# Designing a minibinder against an antibiotic biosynthesis monooxygenase

The target is an antibiotic biosynthesis monooxygenase from Actinomycetota.

Target sequence: MAVIMISDVPGATPDMMEEMRQAGVLDRLKAAPGFKGHWSGPTGSGYRVIELWESPDDWRAWYDGTVKPNLPPGVEATEPTFIDLTMELQPG

Starting binder: DKDKDKKDDDKDKKKEKLEDLQVAMAITKFFFLQAYNQAKEEIKEIKKKNPDNPEIVKRKTNPIIRRFRAAVGPFMKKFKRLKKEMEELLN

Folding the sequences together gives this model.
Amino acid sequence: MAVIMISDVPGATPDMMEEMRQAGVLDRLKAAPGFKGHWSGPTGSGYRVIELWESPDDWRAWYDGTVKPNLPPGVEATEPTFIDLTMELQPG
Amino acid sequence: DKDKDKKDDDKDKKKEKLEDLQVAMAITKFFFLQAYNQAKEEIKEIKKKNPDNPEIVKRKTNPIIRRFRAAVGPFMKKFKRLKKEMEELLN
């Protein structure tokens, strides 16, 4: 069953996300096995990411393979929330 | 032609390595800037909550500043290494 991944990234900004896109990081995300969608935007003091994945394990494989190896010393790994996708509606 | 096939293989490996380095640099920079912005915001909140208490501000912010300063060296070392690898690849 697909899952909704929710992650809040304190201190992140839209400009920082645009730099990630320009560097090809989001292209890697789009190609990751199990990736289904990404929506994100600024919050008061940070940035909220909402993604759709086939499973939490698929998200973790992408994260462990691409993001985690490049965390600076002392920065803790992301601990997202996963919600089972039990209803999805499209316009029209 | 074996010499052409080797050139194409080397070109593909060089492009893949360059893309890996660009991704690694961007992710490293992203999370360092995130940590910087978080530390700055924590300090701002401490000052806001303690407007007339500079000793309390100093006591609460010193560990935040110390922790961030300790991360700067390792970040710069990693970033310089990645940048050097990119420069060597392009030469």

Every structure and outcome here is a computed prediction, not a laboratory measurement.

## The middle of the binder's first helix

What does K7G/Q34A/F68L do to the starting design? The result is superior by the score and becomes the incumbent. Binder Gln34 lay against target Val9 and Gly11 and hydrogen-bonded to the Pro10 backbone; Ala34 simply rests on Ala12. Binder Phe31 now reaches target Val9, so the smaller residue may let the helix settle closer. The other mutations make no lasting contact, though their effects are not separated.

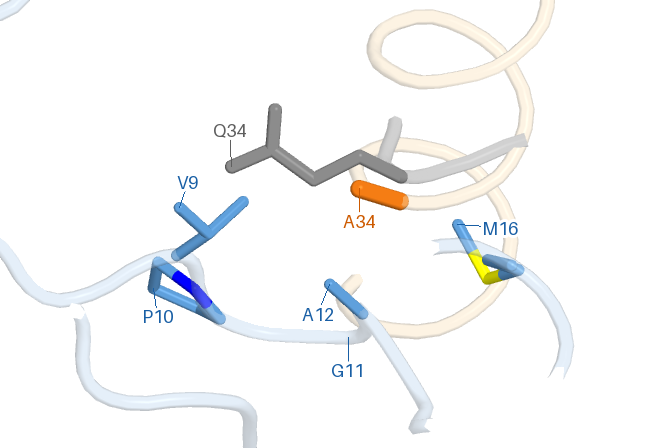
Q34A near target Val9 to Ala12, with the old side chain gray, the new one orange and target residues blue. Dashes in these pictures mark polar contacts in a single prediction; a bond that most other predictions lack is treated as absent in the text.

Does A26Y/F30L/F31W/F75M build on that? No, the score rates it inferior. Binder Trp31 extends to target Val75 and Ala77, but binder Leu30 keeps only target Met16 and Met20, giving up Val9, Ala12 and Met17. Leucine may be too small for this hydrophobic patch.

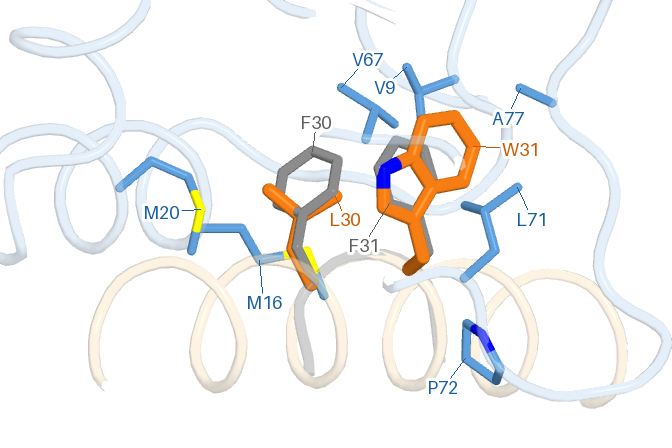
F31W and F30L among target Val9, Met16, Met20 and Leu71.

How does I27L/A34Y/Q38T fare? It is far inferior by the score. Binder Leu27, branched differently from isoleucine, loses target Met20 and Val67. Binder Tyr34 gains hydrogen bonds to target Thr78, while binder Thr28 loses its bonds to target Asn70, suggesting a displaced helix.

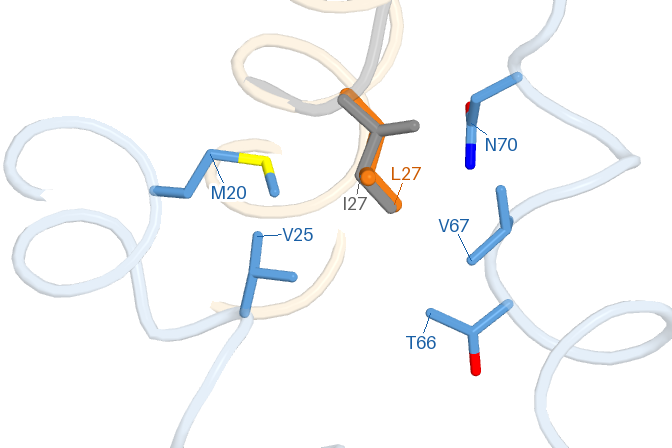
I27L beside target Met20, Val25, Thr66, Val67 and Asn70.

What about tyrosine in different company, A24L/F30M/A34Y? This too is far inferior. Binder Met30 covers less surface than phenylalanine, and binder Thr28 again loses its bonds to target Asn70. Both tyrosine trials hint at crowding around binder position 34, but neither isolates it.

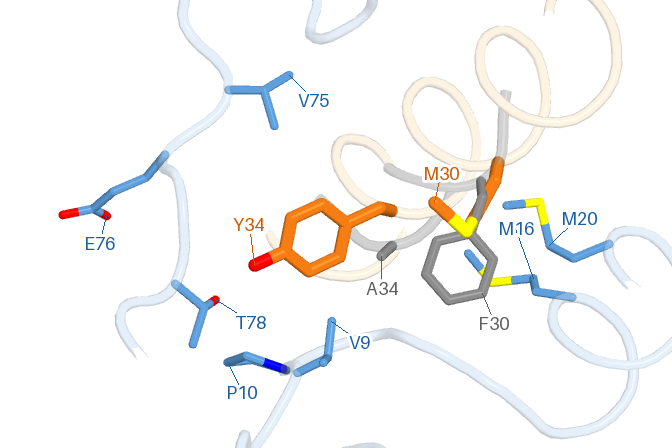
A34Y and F30M with target Val9, Pro10, Met16, Met20 and Val75.

## The target's Pro72 loop and the interface edges

What comes of T28N/E41Y/A71V/P74G? By the score it is superior, and it takes over as incumbent. On the binder's second helix, Val71 meets target Gly74 and Val75, where alanine had no stable contact. Binder Asn28 keeps the backbone-to-backbone hydrogen bond with target Asn70, while binder Gly74 only grazes the loop. The new hydrophobic contact plausibly helps, but no single mutation can be credited.

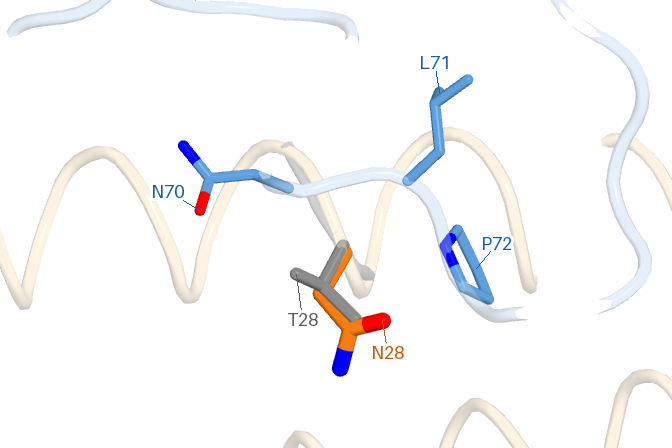
T28N next to target Asn70, Leu71 and Pro72.

Does K17L/V23I/L33E/I56K change the ranking? It comes out about level, so the incumbent stays. Binder Ile23 adds a contact with target Gly24. Binder Glu33 still leans on target Met16, though near the like charge of target Glu19. The other mutations make no persistent contact.

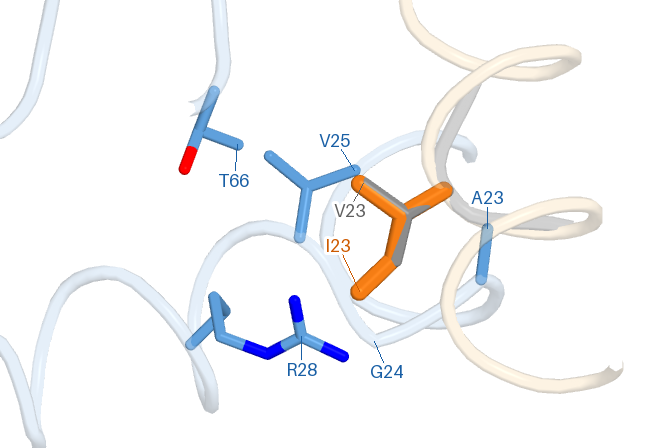
V23I against target Gly24, Val25 and Arg28.

Where does D20P/A35Q/G74V/F75M land? The score places it far below the incumbent. Binder Gln35 gains a hydrogen bond to the target's Pro73 backbone, but binder Pro20 cannot keep the salt bridge to target Arg28, and binder Ile27 leaves target Met20. Proline, lacking a backbone amide hydrogen, may also disturb the helix.

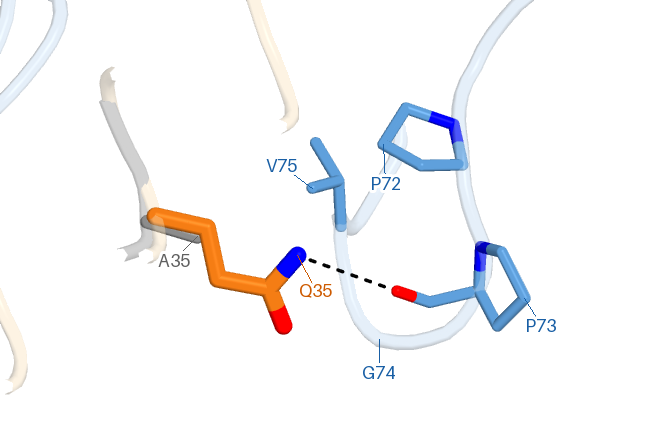
A35Q by the target loop from Pro72 to Val75.

What happens with K2P/V23I/K49E? It roughly ties and is not kept. Binder Ile23 again adds target Gly24, while the other two residues stay out of steady contact. Valine and isoleucine look interchangeable here.

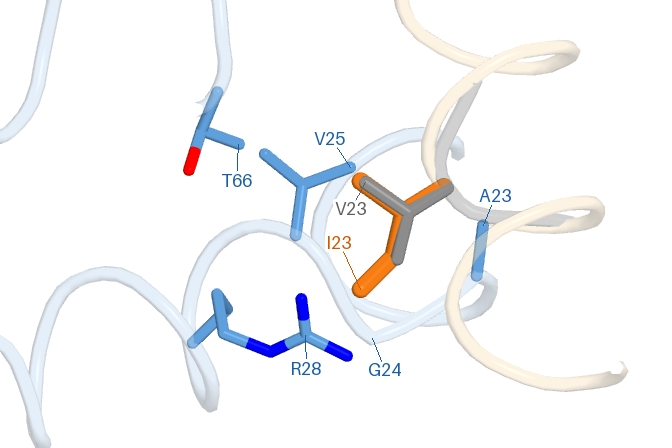
V23I with target Gly24, Val25, Arg28 and Thr66.

Do the charge changes of L33E/E55K/K60L matter? The score is essentially unchanged, and the incumbent remains. Of the three, only binder Glu33 touches the target, again at Met16. Its methylene groups probably supply enough of leucine's contact.

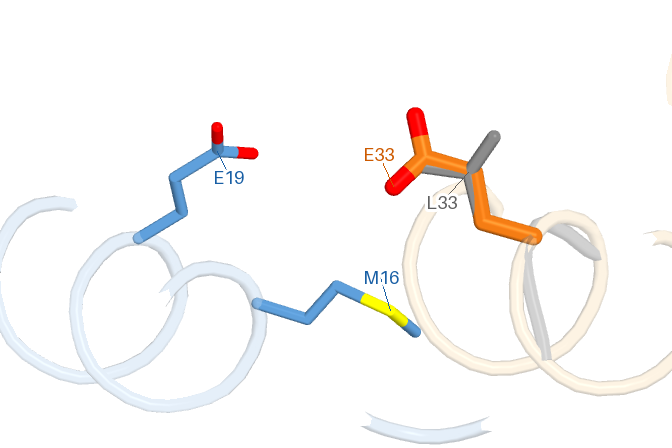
L33E near target Met16 and Glu19.

How does D20S/V23F/A24H/K78R compare? It proves far inferior. Binder Phe23 touches more target residues and binder His24 hydrogen-bonds to target Asn70, yet the salt bridge to target Arg28 disappears. So do binder Lys78's bonds to the backbone of target Pro69 and Leu71. Added contact apparently does not replace these polar anchors.

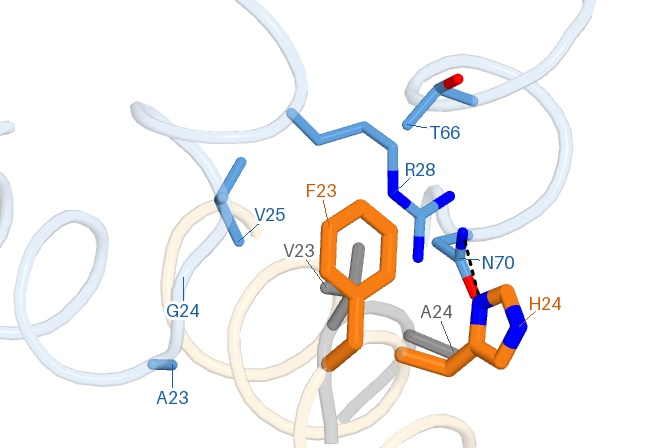
V23F and A24H beside target Val25, Arg28, Thr66 and Asn70.

And V23I/L33S/A34P? By the score, this trial is far inferior. Binder Ser33 retains target Met16, and binder Pro34 touches target Val9, Gly11, Ala12 and Met16, so the contacts do not explain the drop. Since V23I is tolerated in earlier trials, a mid-helix proline is the likeliest cause.

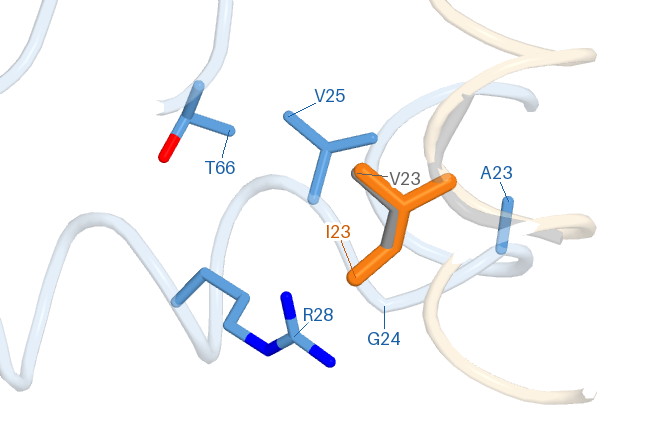
V23I facing target Gly24, Val25 and Arg28.

What is the effect of K29E/V71A/K78L? It is about even with the incumbent, which stays. The binder loses its salt bridge to target Glu19, most of position 71's packing and Lys78's hydrogen bonds to the target backbone, while binder Ala35 gains target Val75. None of the lost contacts seems essential, which tempers the earlier readings of binder Val71 and Lys78.

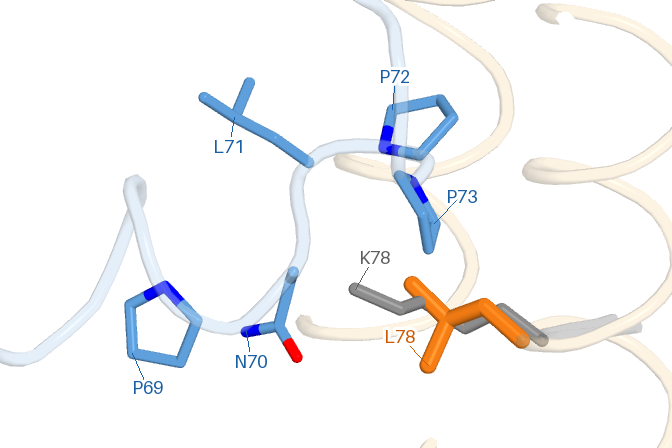
K78L alongside target Pro69 to Pro73.

Is L33V/N37D/V71R any different? Yes, it is inferior by the score. Binder Asp37 loses the hydrogen bond to the target's Gly11 backbone, perhaps because aspartate lacks asparagine's side-chain donor. Binder Arg71 trades its packing for a hydrogen bond to the target's Gly74 backbone. Either change could contribute.

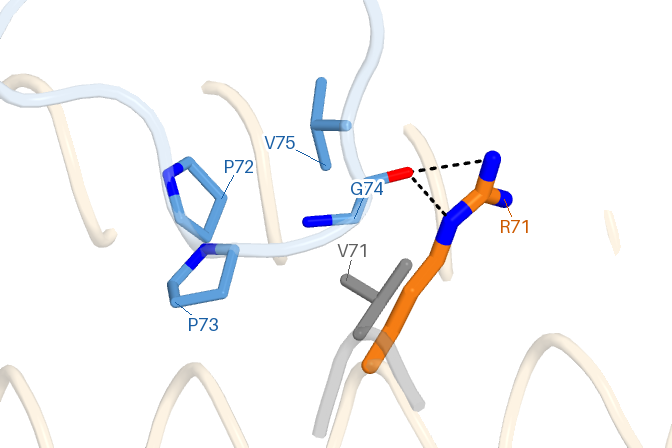
V71R near target Pro73, Gly74 and Val75.

## The hydrophobic core and its polar neighbours

What does V23A/A24I/F30Q bring? An inferior design, by the score. Binder Gln30 loses target Val9, Ala12 and Met17, binder Ala23 loses target Val25, and the salt bridge to target Glu19 goes. Like leucine and methionine, glutamine seems unable to fill the space that the phenyl ring occupies.

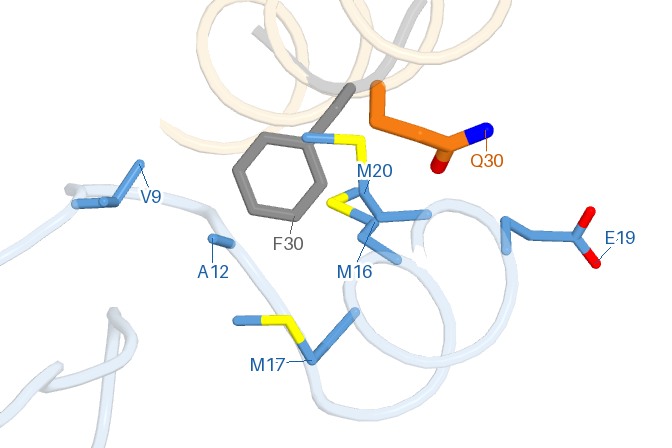
F30Q among target Val9, Ala12, Met16, Met17 and Met20.

How does the design respond to E19R/N28K/F31M/Q38F? The score again finds it inferior. Binder Met31 holds target Leu71 and Pro72 but loses Val9, Val67 and Val75. Binder Lys28 still bonds to target Asn70, though no longer backbone to backbone. Thinner core packing is a reasonable explanation.

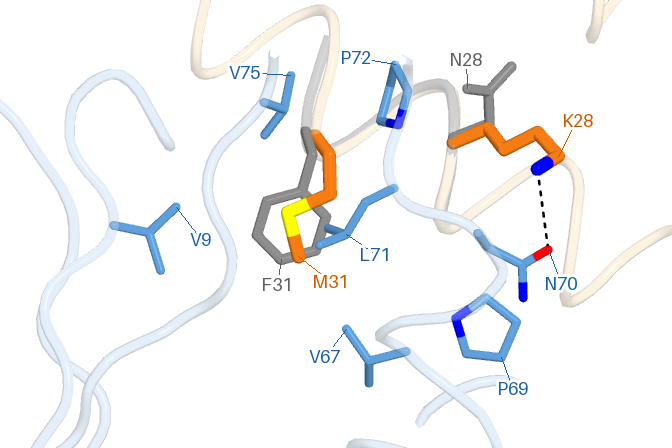
F31M and N28K with target Val9, Val67, Asn70, Leu71 and Pro72.

Does E19D/A24N/K29R/A35E shift the balance? It scores on a par with the incumbent and is not adopted. Binder Arg29 preserves the salt bridge to target Glu19, and binder Asn24 adds a hydrogen bond to target Asn70. Binder Phe30 and Phe31 both lose target Val9, so gains and losses may cancel.

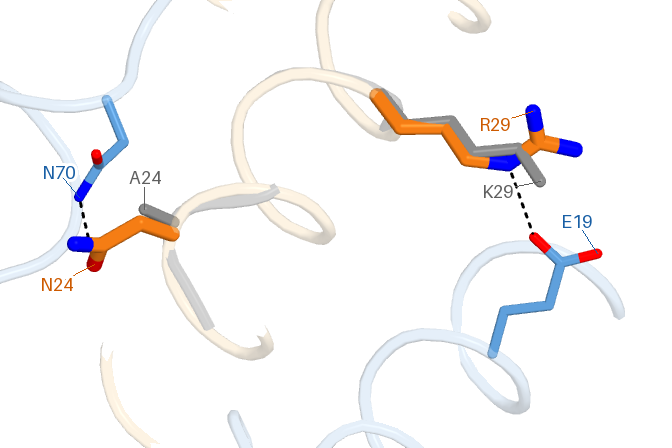
A24N and K29R beside target Asn70 and Glu19.

## The whole interface

The best design carries K7G/Q34A/F68L and T28N/E41Y/A71V/P74G. It is superior to the start by the score, and its interface is predicted with confidence.

Final binder: DKDKDKGDDDKDKKKEKLEDLQVAMAINKFFFLAAYNQAKYEIKEIKKKNPDNPEIVKRKTNPIIRRLRAVVGGFMKKFKRLKKEMEELLN

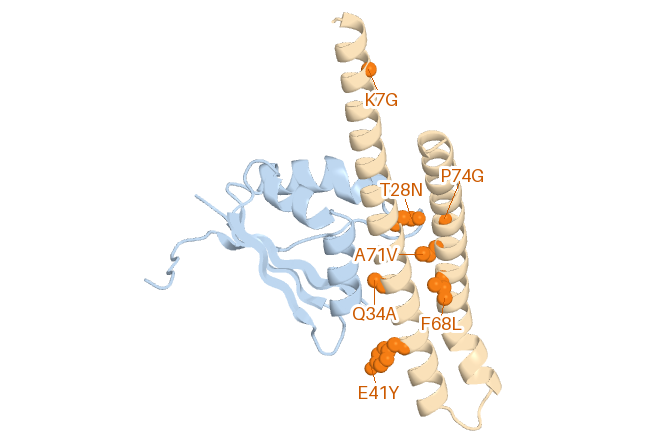
The final complex, with the target pale blue, the binder pale orange and side chains that differ from the start as orange spheres.

The predictions favor a helix with a hydrophobic centre: binder Ile27 against target Met20, Val25 and Val67, binder Phe30 on the target's methionine-rich patch, and binder Phe31 spanning target Val9, Val67, Leu71 and Val75. Around it they favor a small Ala34 and valine or isoleucine at binder position 23. They also favor keeping the polar links from binder Asp20 to target Arg28, binder Asn37 to target Gly11, and the backbone of binder position 28 to target Asn70.

Binder positions 29, 71 and 78 appear more forgiving, and position 33 accepts glutamate as well as leucine. The predictions disfavor replacing either core phenylalanine, removing Asp20, putting tyrosine at position 34, or placing proline in the contacting stretch of the first helix. Because the mutations come in groups, each of these preferences remains an inference.